Q: What surface of the target does the binder cover?

A: The target is an ESX-1 secretion-associated protein from Saccharomonospora. Two helices of an 82-residue minibinder cover a largely hydrophobic helical face, with charged residues along its edges and a loop at one end. All structures and outcomes here are computed, with no affinity measurement behind them.

Q: These are the sequences.

Target: MTGFFTSNDDLGDIASSVDDIESDVRSVRETWNSGTGDGAAAFATVECGAAFSDVRSGVAALLHDRAVKYAGVAESIREGRSAYERVEDAVSEAIDRVVPDQITDLFGGN

Starting binder: SLKELMPKIQRVIFLAFARIKSGIKASKARIKQLELLADVVSKLIEQEEMKGSEEAKKNVVELKKIYSDLKEVIKSFEKLNS

Here is the predicted structure of the unmutated complex.
Amino acid sequence: MTGFFTSNDDLGDIASSVDDIESDVRSVRETWNSGTGDGAAAFATVECGAAFSDVRSGVAALLHDRAVKYAGVAESIREGRSAYERVEDAVSEAIDRVVPDQITDLFGGN
Amino acid sequence: SLKELMPKIQRVIFLAFARIKSGIKASKARIKQLELLADVVSKLIEQEEMKGSEEAKKNVVELKKIYSDLKEVIKSFEKLNS
């Protein structure tokens, strides 16, 4: 066994932790959308309203894209867990220690 | 993308400072929206800090300045409104 990612329970815990991050991001996006609904129209000038509208759209899109990526990461971990369980059942006396990719590398870019 | 978003937020901050310098008050709704934006920026800092790349480290520096400027804008509008 080669660390946190080689046991079935560790993979489940990591996937759940990623689910929690996704849920937090979606909650932030919901709060943002709700609190800024008509906000651009409430600004005193067209220029200020347009600038804020750009931010509103950009924030919503970024948070959505990140939530989708976190959901994909969690699903990939679960699929690896299922594959690990099948190998464990087939070769119980020859357990290997394979650890999935670093989660931080999967979150990069967006 | 985050690289595209940061300049848009900086423009909002620039226009807000211009209004503050002109003595123009902000509604409570506008102040709340700026607070929500600061909260989002804080979450983005946390997410970027979890990354290990040099690009993410540069983003954290820029986002922290944006956060500081947003807090200053909010404080300044609250002072004008008081």
């Amino acid at each position: 066994m080669t660390g946190f990612f080689t046991s079935n329970d560790d993979l489940g815990d990591i996937a759940s932790s990623v689910d929690d991050i996704e849920s937090d991001v979606r909650s932030v996006r919901e709060t943002w959308n709700s609190g800024t609904g008509d906000g651009a129209a409430a600004f005193a000038t067209v220029e200020c309203g347009a600038a804020f509208s750009d931010v509103r759209s950009g924030v919503a899109a970024l948070l959505h894209d990140r939530a989708v990526k976190y959901a994909g990461v969690a699903e990939s971990i679960r699929e690896g867990r299922s594959a690990y369980e099948r190998v464990e059942d087939a070769v119980s006396e020859a357990i290997d220690r394979v650890v999935p990719d670093q989660i931080t590398d999967l979150f990069g870019g967006n | 993308s985050l690289k595209e978003l940061m300049p848009k937020i900086q423009r909002v901050i620039f226009l807000a400072f211009a209004r503050i310098k002109s003595g123009i008050k902000a509604s409570k709704a506008r102040i709340k929206q700026l607070e929500l934006l600061a909260d989002v920026v804080s979450k983005l800092i946390e997410q970027e800090e979890m990354k290990g790349s040099e690009e993410a480290k540069k983003n954290v520096v820029e986002l922290k300045k944006i956060y500081s400027d947003l807090k200053e804008v909010i404080k300044s509008f609250e002072k004008l409104n008081s």

Each candidate edits the parent sequence, the best binder so far. What does L44F do?

A: It is predicted to be harmless. In the binder's second helix, Leu44 rests against target Leu62, and phenylalanine also reaches Leu63. The extra hydrophobic contact brings no clear gain, so the parent stays.

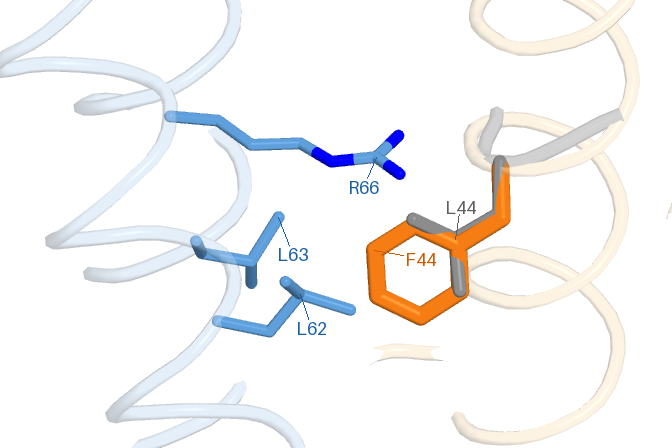
L44F near target Leu62, Leu63 and Arg66, with the old side chain gray, the new one orange and target residues blue. Here and below, any dashes link polar atoms that lie close in one sampled model; the discussion ignores those that don't recur across predictions.

Q: What about E48L, one turn along?

A: It is predicted to destabilize the complex severely and is dropped. Binder Glu48 forms a salt bridge with target Arg66, whereas leucine finds no lasting partner. The binder shifts, and its Lys43 loses a salt bridge to target Asp24. The Arg66 pairing probably helps hold this end in place.

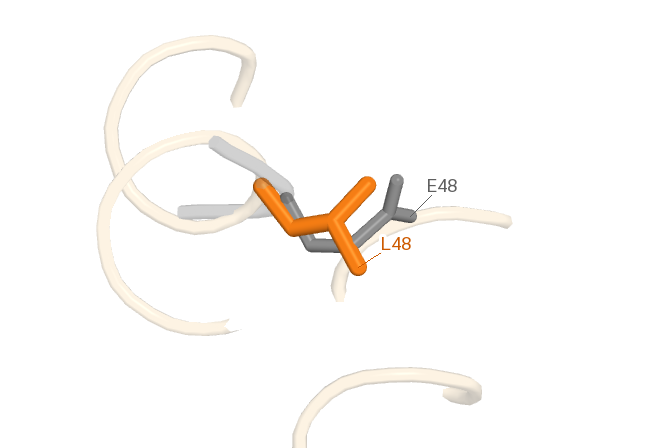
E48L, with the old binder laid onto the new pose and no target residue near enough to draw.

Q: And R19N with Q33N?

A: This candidate is a better predicted binder and becomes the parent. In the first helix, position 19 only grazes the target before and after. In the second, the shorter Asn33 keeps target Phe52 but gives up Thr36 and Gly39. Binder Lys8 gains a salt bridge to target Asp54, and binder Ser27 a hydrogen bond to the target's Ala42 backbone. Smaller side chains may let the binder settle better, though neither edit can be credited alone.

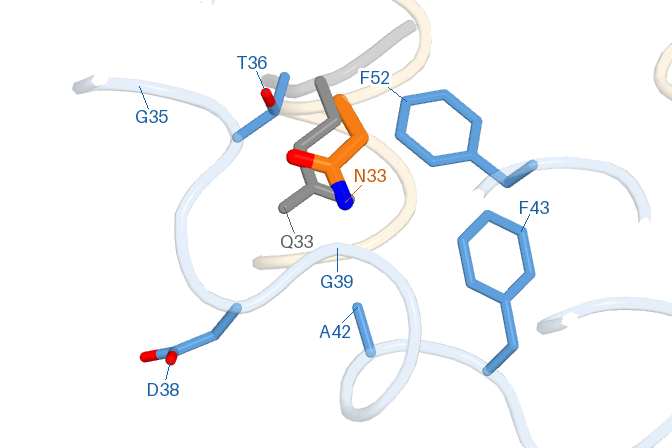
Q33N with target Thr36, Gly39, Phe43 and Phe52.

Q: How does R30E fare?

A: It is predicted to stabilize the complex and is carried forward. Early in the second helix, glutamate keeps arginine's contact with target Phe43 and adds a hydrogen bond to the Ala44 backbone. A carboxylate can accept a bond from a backbone NH, which arginine's side chain cannot, and that may explain the gain. Binder Asn19 also gains a hydrogen bond to target Thr45.

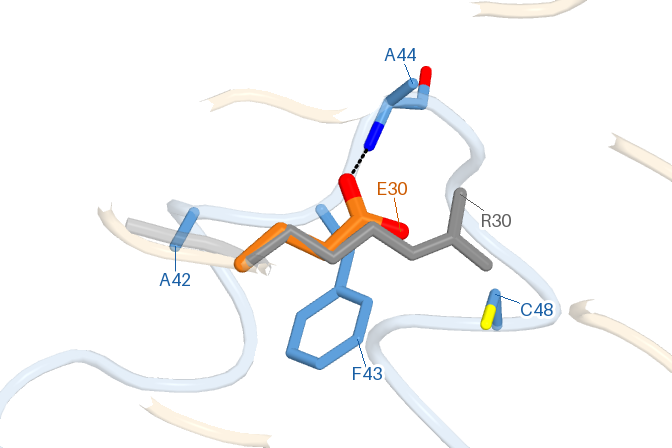
R30E with target Ala42, Phe43, Ala44 and Cys48.

Q: What comes of V12A with Q47N?

A: The pair scores below the parent and is not kept. Val12, in the binder's first helix, sits against target Ala51, Phe52 and Val55, while alanine reaches only Ala51. In the second helix, Asn47 loses glutamine's hydrogen bond to target Arg66. Either shortening could be responsible.

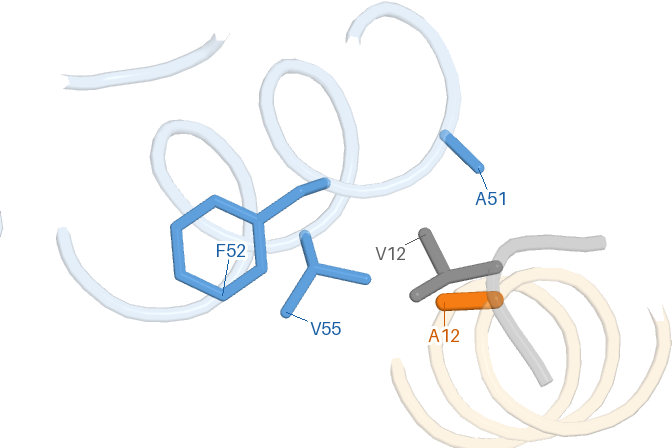
V12A with target Ala51, Phe52 and Val55.

Q: What about R11K, I24E, L44F and K51Y together?

A: The set is computed to be neutral, so the parent stays. Lys11 lacks arginine's salt bridge to target Glu47, and Glu24, in the binder's loop, loses isoleucine's contact with target Thr45. Phe44 again reaches target Leu63, while Tyr51 removes a positive charge near target Arg66. Small gains and losses may cancel.

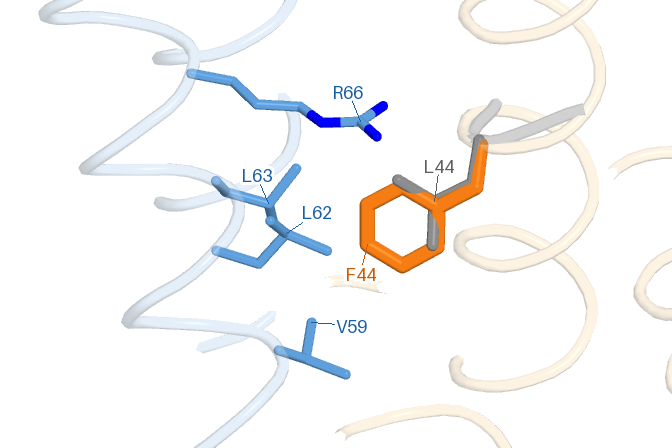
L44F with target Val59, Leu62, Leu63 and Arg66.

Q: And V12I, L15F, E48N and M50L?

A: This is a much poorer predicted binder and is discarded. In the first helix, Ile12 keeps valine's partners, and Phe15 adds target Ala51 to Glu47 and Cys48. In the second, Leu50 trades target Ile21 for Phe107, and Asn48 loses the Arg66 salt bridge. Binder Gln47 lets go of that arginine too. Given E48L, losing the glutamate is a likely cause, though it is not isolated here.

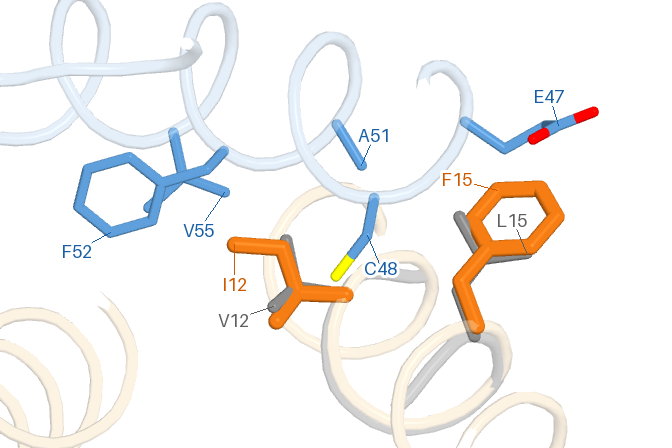
V12I and L15F with target Glu47, Cys48, Ala51, Phe52 and Val55.

Q: How do I24M, E30S, L34F and L37N do?

A: They are computed to be strongly unfavorable and are left behind. Met24 only skims the target loop, and Ser30 loses the bond to its Ala44 backbone, although Phe34 sits closer against target Phe43. Midway along the second helix, Asn37 hardly reaches target Trp32 and Val55, which leucine covers. The binder shifts, plausibly in part because a polar amide suits that hydrophobic patch poorly.

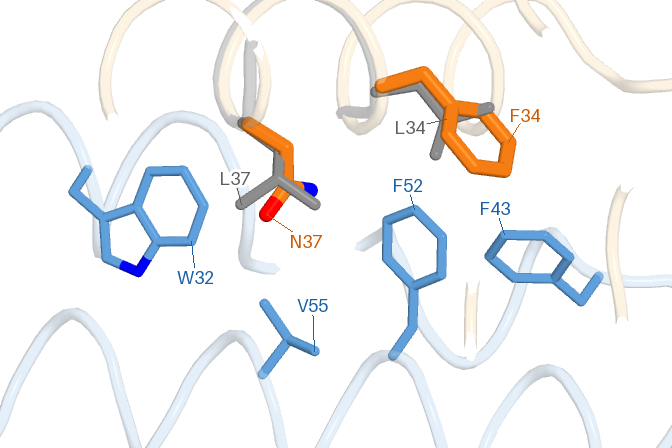
L37N and L34F with target Trp32, Phe43, Phe52 and Val55, the old binder laid onto the new pose.

Q: What happens with I9P, E30G, N33D and L44R?

A: The candidate scores far below the parent, which stays. The binder cannot be placed reliably, so its new contacts are unknown. In the parent, these positions meet target Val55, Phe43, Phe52 and Leu62. Proline and glycine tend to weaken helices, and aspartate and arginine would bring charge to hydrophobic partners, so any of them could contribute.

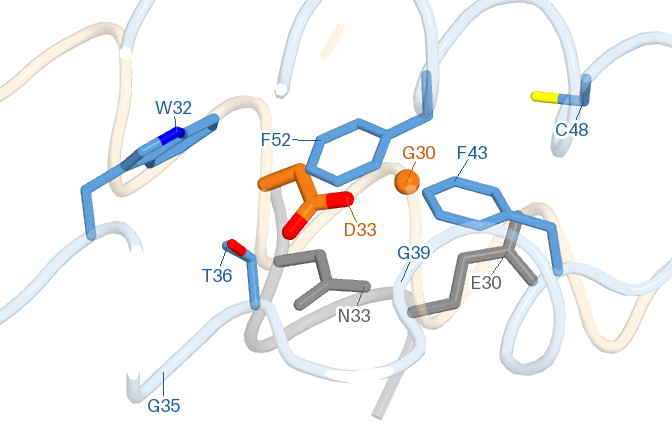
N33D and E30G with target Trp32, Thr36, Phe43 and Phe52, the variant laid onto the earlier design's pose.

Q: What does A29H do?

A: It scores level with the parent and is not adopted. Near the start of the second helix, alanine just brushes target Ala42. Histidine rests against it and hydrogen bonds to target Asp38, while binder Met50 loses target Ile21. An exposed hydrogen bond may gain little because water competes for it.

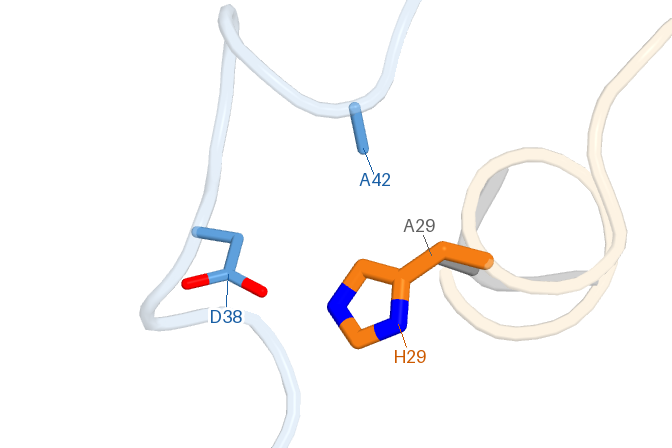
A29H with target Asp38 and Ala42.

Q: And K32Y, one turn further?

A: It is predicted to be harmless, and the parent is unchanged. Lysine and tyrosine both lie against target Gly35, so the ring finds no new partner. Binder Leu37 gains contact with target Phe52, without evident benefit.

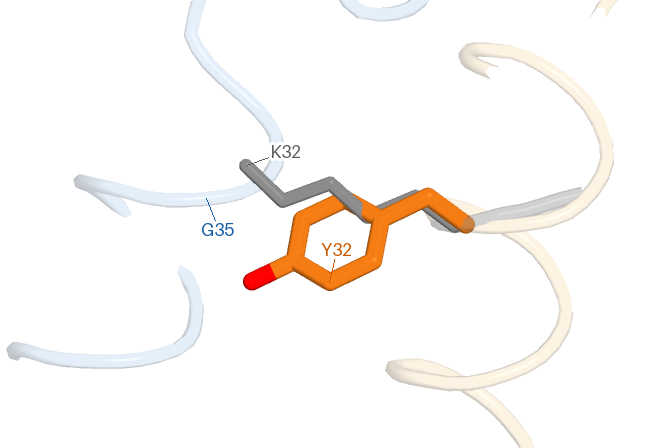
K32Y with target Gly35.

Q: What about L2A, R11K, K25P and L44R?

A: They are predicted to be very harmful and are dropped. Binder Leu2 and Leu44 meet target Leu62 from different helices, and neither replacement keeps hold of it. Lys11 loses the bridge to target Glu47, while Pro25 in the loop only grazes target Ala44, as lysine does. The salt bridges to target Asp24 and Arg66 also vanish. Uncovering Leu62 is a plausible cause, but the edits cannot be separated.

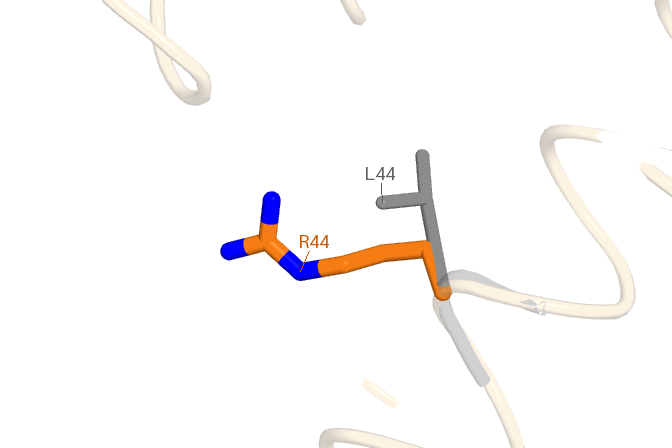
L44R, with the old binder laid onto the new pose and no target residue near enough to draw.

Q: How do L36F and K51R fare?

A: They are computed to be neutral and are not kept. In the second helix, Phe36 adds target Thr31 to leucine's partners Trp32, Gly35 and Thr36. Arg51 leaves a positive charge beside target Arg66. Lost contacts with target Val55 and Asp24 may offset the ring's wider reach.

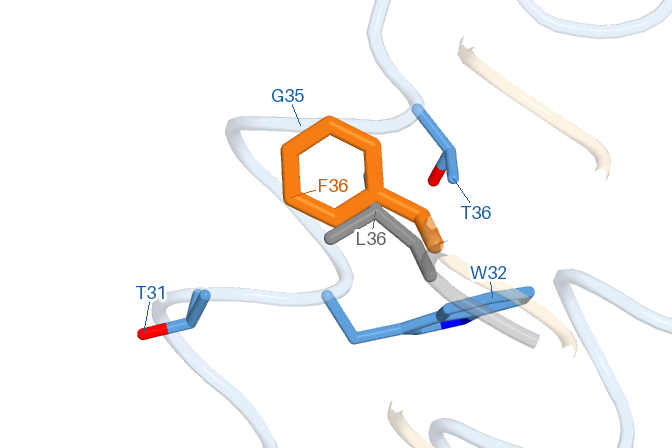
L36F with target Thr31, Trp32, Gly35 and Thr36.

Q: What does E30K do?

A: It is predicted to destabilize the complex, so Glu30 stays. Lysine still lies against target Phe43 but loses the Ala44 backbone bond, and binder Asn19 loses its bond to target Thr45. This mirrors R30E and suggests that the target loop prefers a hydrogen bond acceptor to a positive charge here.

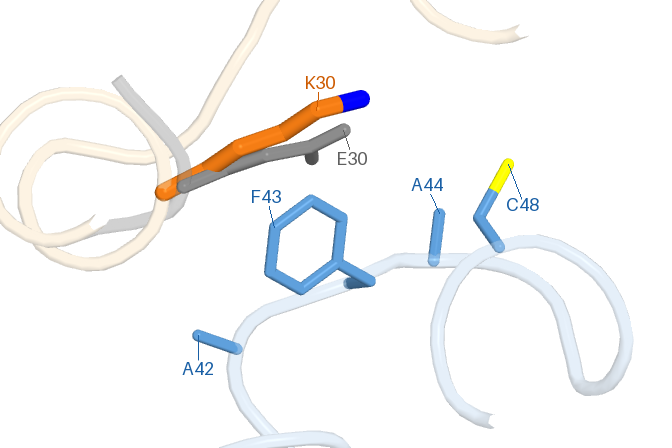
E30K with target Ala42, Phe43, Ala44 and Cys48.

Q: And L34Y, K43F, Q47L and K51E?

A: The set is predicted to be helpful and becomes the parent. All lie in the second helix. Tyr34 rests on target Phe43, which leucine scarcely reaches. The binder's new Phe43 gives up lysine's salt bridge but spreads across target Asp24, Val25, Val28 and Leu63. Leu47 exchanges a hydrogen bond to target Arg66 for contact with Tyr70. Glu51 removes the like charge near Arg66 and lightly touches target Lys69. Broader hydrophobic burial and less repulsion may both help, but their shares are unknown.

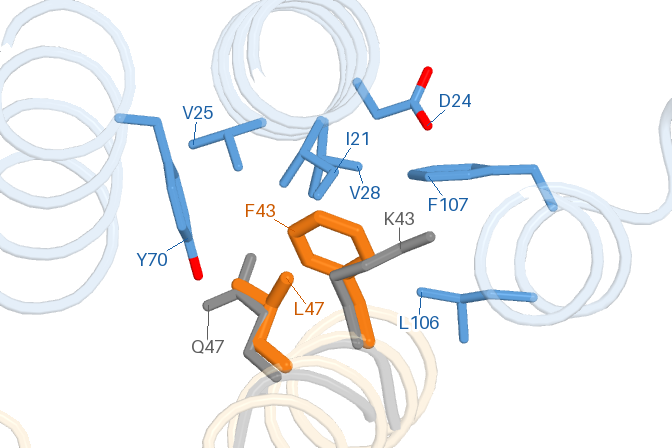
K43F and Q47L with target Ile21, Asp24, Val25, Val28 and Tyr70.

Q: What comes of R11I with L36F?

A: The pair scores about level with the parent, which stays. Ile11 loses the salt bridge to target Glu47 and only brushes Ala51, while Phe36 adds target Thr36. That bridge seems dispensable, unless the ring compensates.

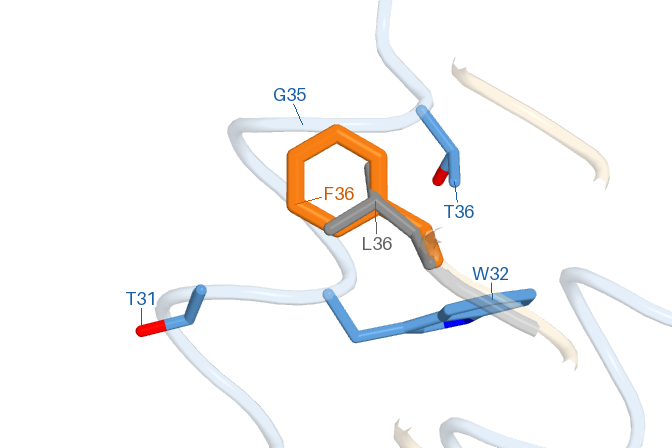
L36F with target Thr31, Trp32, Gly35 and Thr36.

Q: How about I24Q with L44W?

A: This is neither a better nor a poorer predicted binder, and it is not adopted. Gln24 in the loop touches target Ala44 in place of Thr45. Trp44 extends from target Leu62 to Leu63 and Arg66. As with phenylalanine, a large hydrophobic side chain appears to fit without clear advantage.

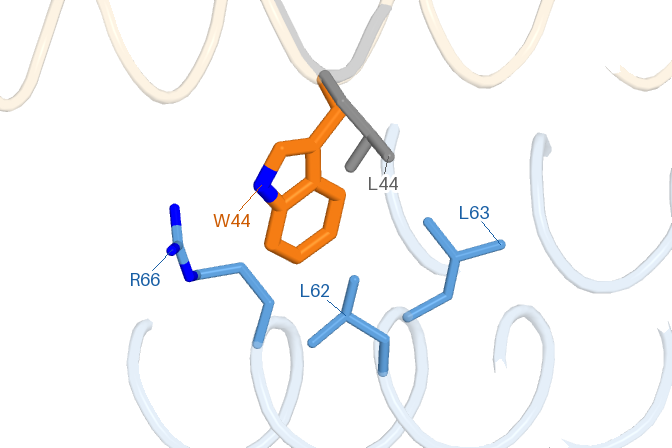
L44W with target Leu62, Leu63 and Arg66.

Q: And L36Y with S42Y?

A: They are predicted to be harmless, leaving the parent in place. Tyr36 keeps target Trp32 and Gly35 and adds Thr36, much as phenylalanine does. Position 42, also in the second helix, has no lasting target contact as either serine or tyrosine.

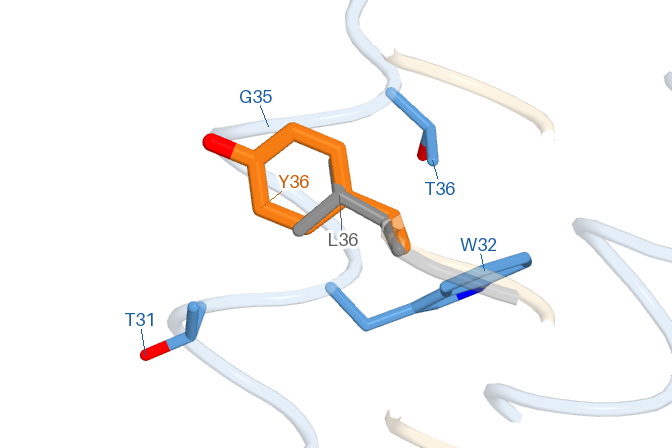
L36Y with target Thr31, Trp32, Gly35 and Thr36.

Q: Which design is best overall?

A: The one carrying R19N, R30E, Q33N, L34Y, K43F, Q47L and K51E. It is a far better predicted binder than the start, and its interface is modelled with confidence.

Final binder: SLKELMPKIQRVIFLAFANIKSGIKASKAEIKNYELLADVVSFLIELEEMEGSEEAKKNVVELKKIYSDLKEVIKSFEKLNS

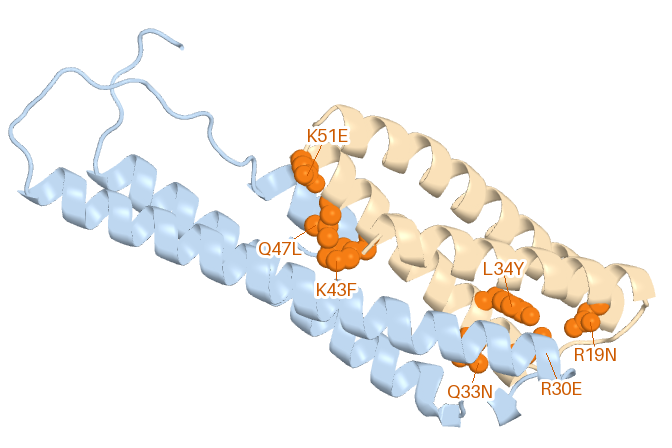
The final complex, with the target pale blue, the binder pale orange and side chains that differ from the start as orange spheres.

Q: What does this target want from a binder?

A: The predictions favor hydrophobic side chains along the middle. Binder Leu2, Leu5, Ile9, Val12, Leu36, Leu37, Val40 and Leu44 cover target Trp32, Phe52, Val55, Val59 and Leu62. Rings at binder positions 36 and 44 are tolerated but add no clear benefit.

The clearest single-edit evidence is for two binder glutamates, Glu30 at the target's Ala44 backbone and Glu48 at target Arg66. Other favored residues are supported only as groups: the small polar Asn19 and Asn33, and the set of aromatic Tyr34 and Phe43, hydrophobic Leu47 and acidic Glu51.

The predictions argue against a positive charge at binder position 30 and against removing the acid at 48. Less certainly, because these edits come in combinations, they disfavor shrinking Leu2 or Val12, putting polar or charged groups at 37 or 44, and placing proline or glycine in the contacting helices.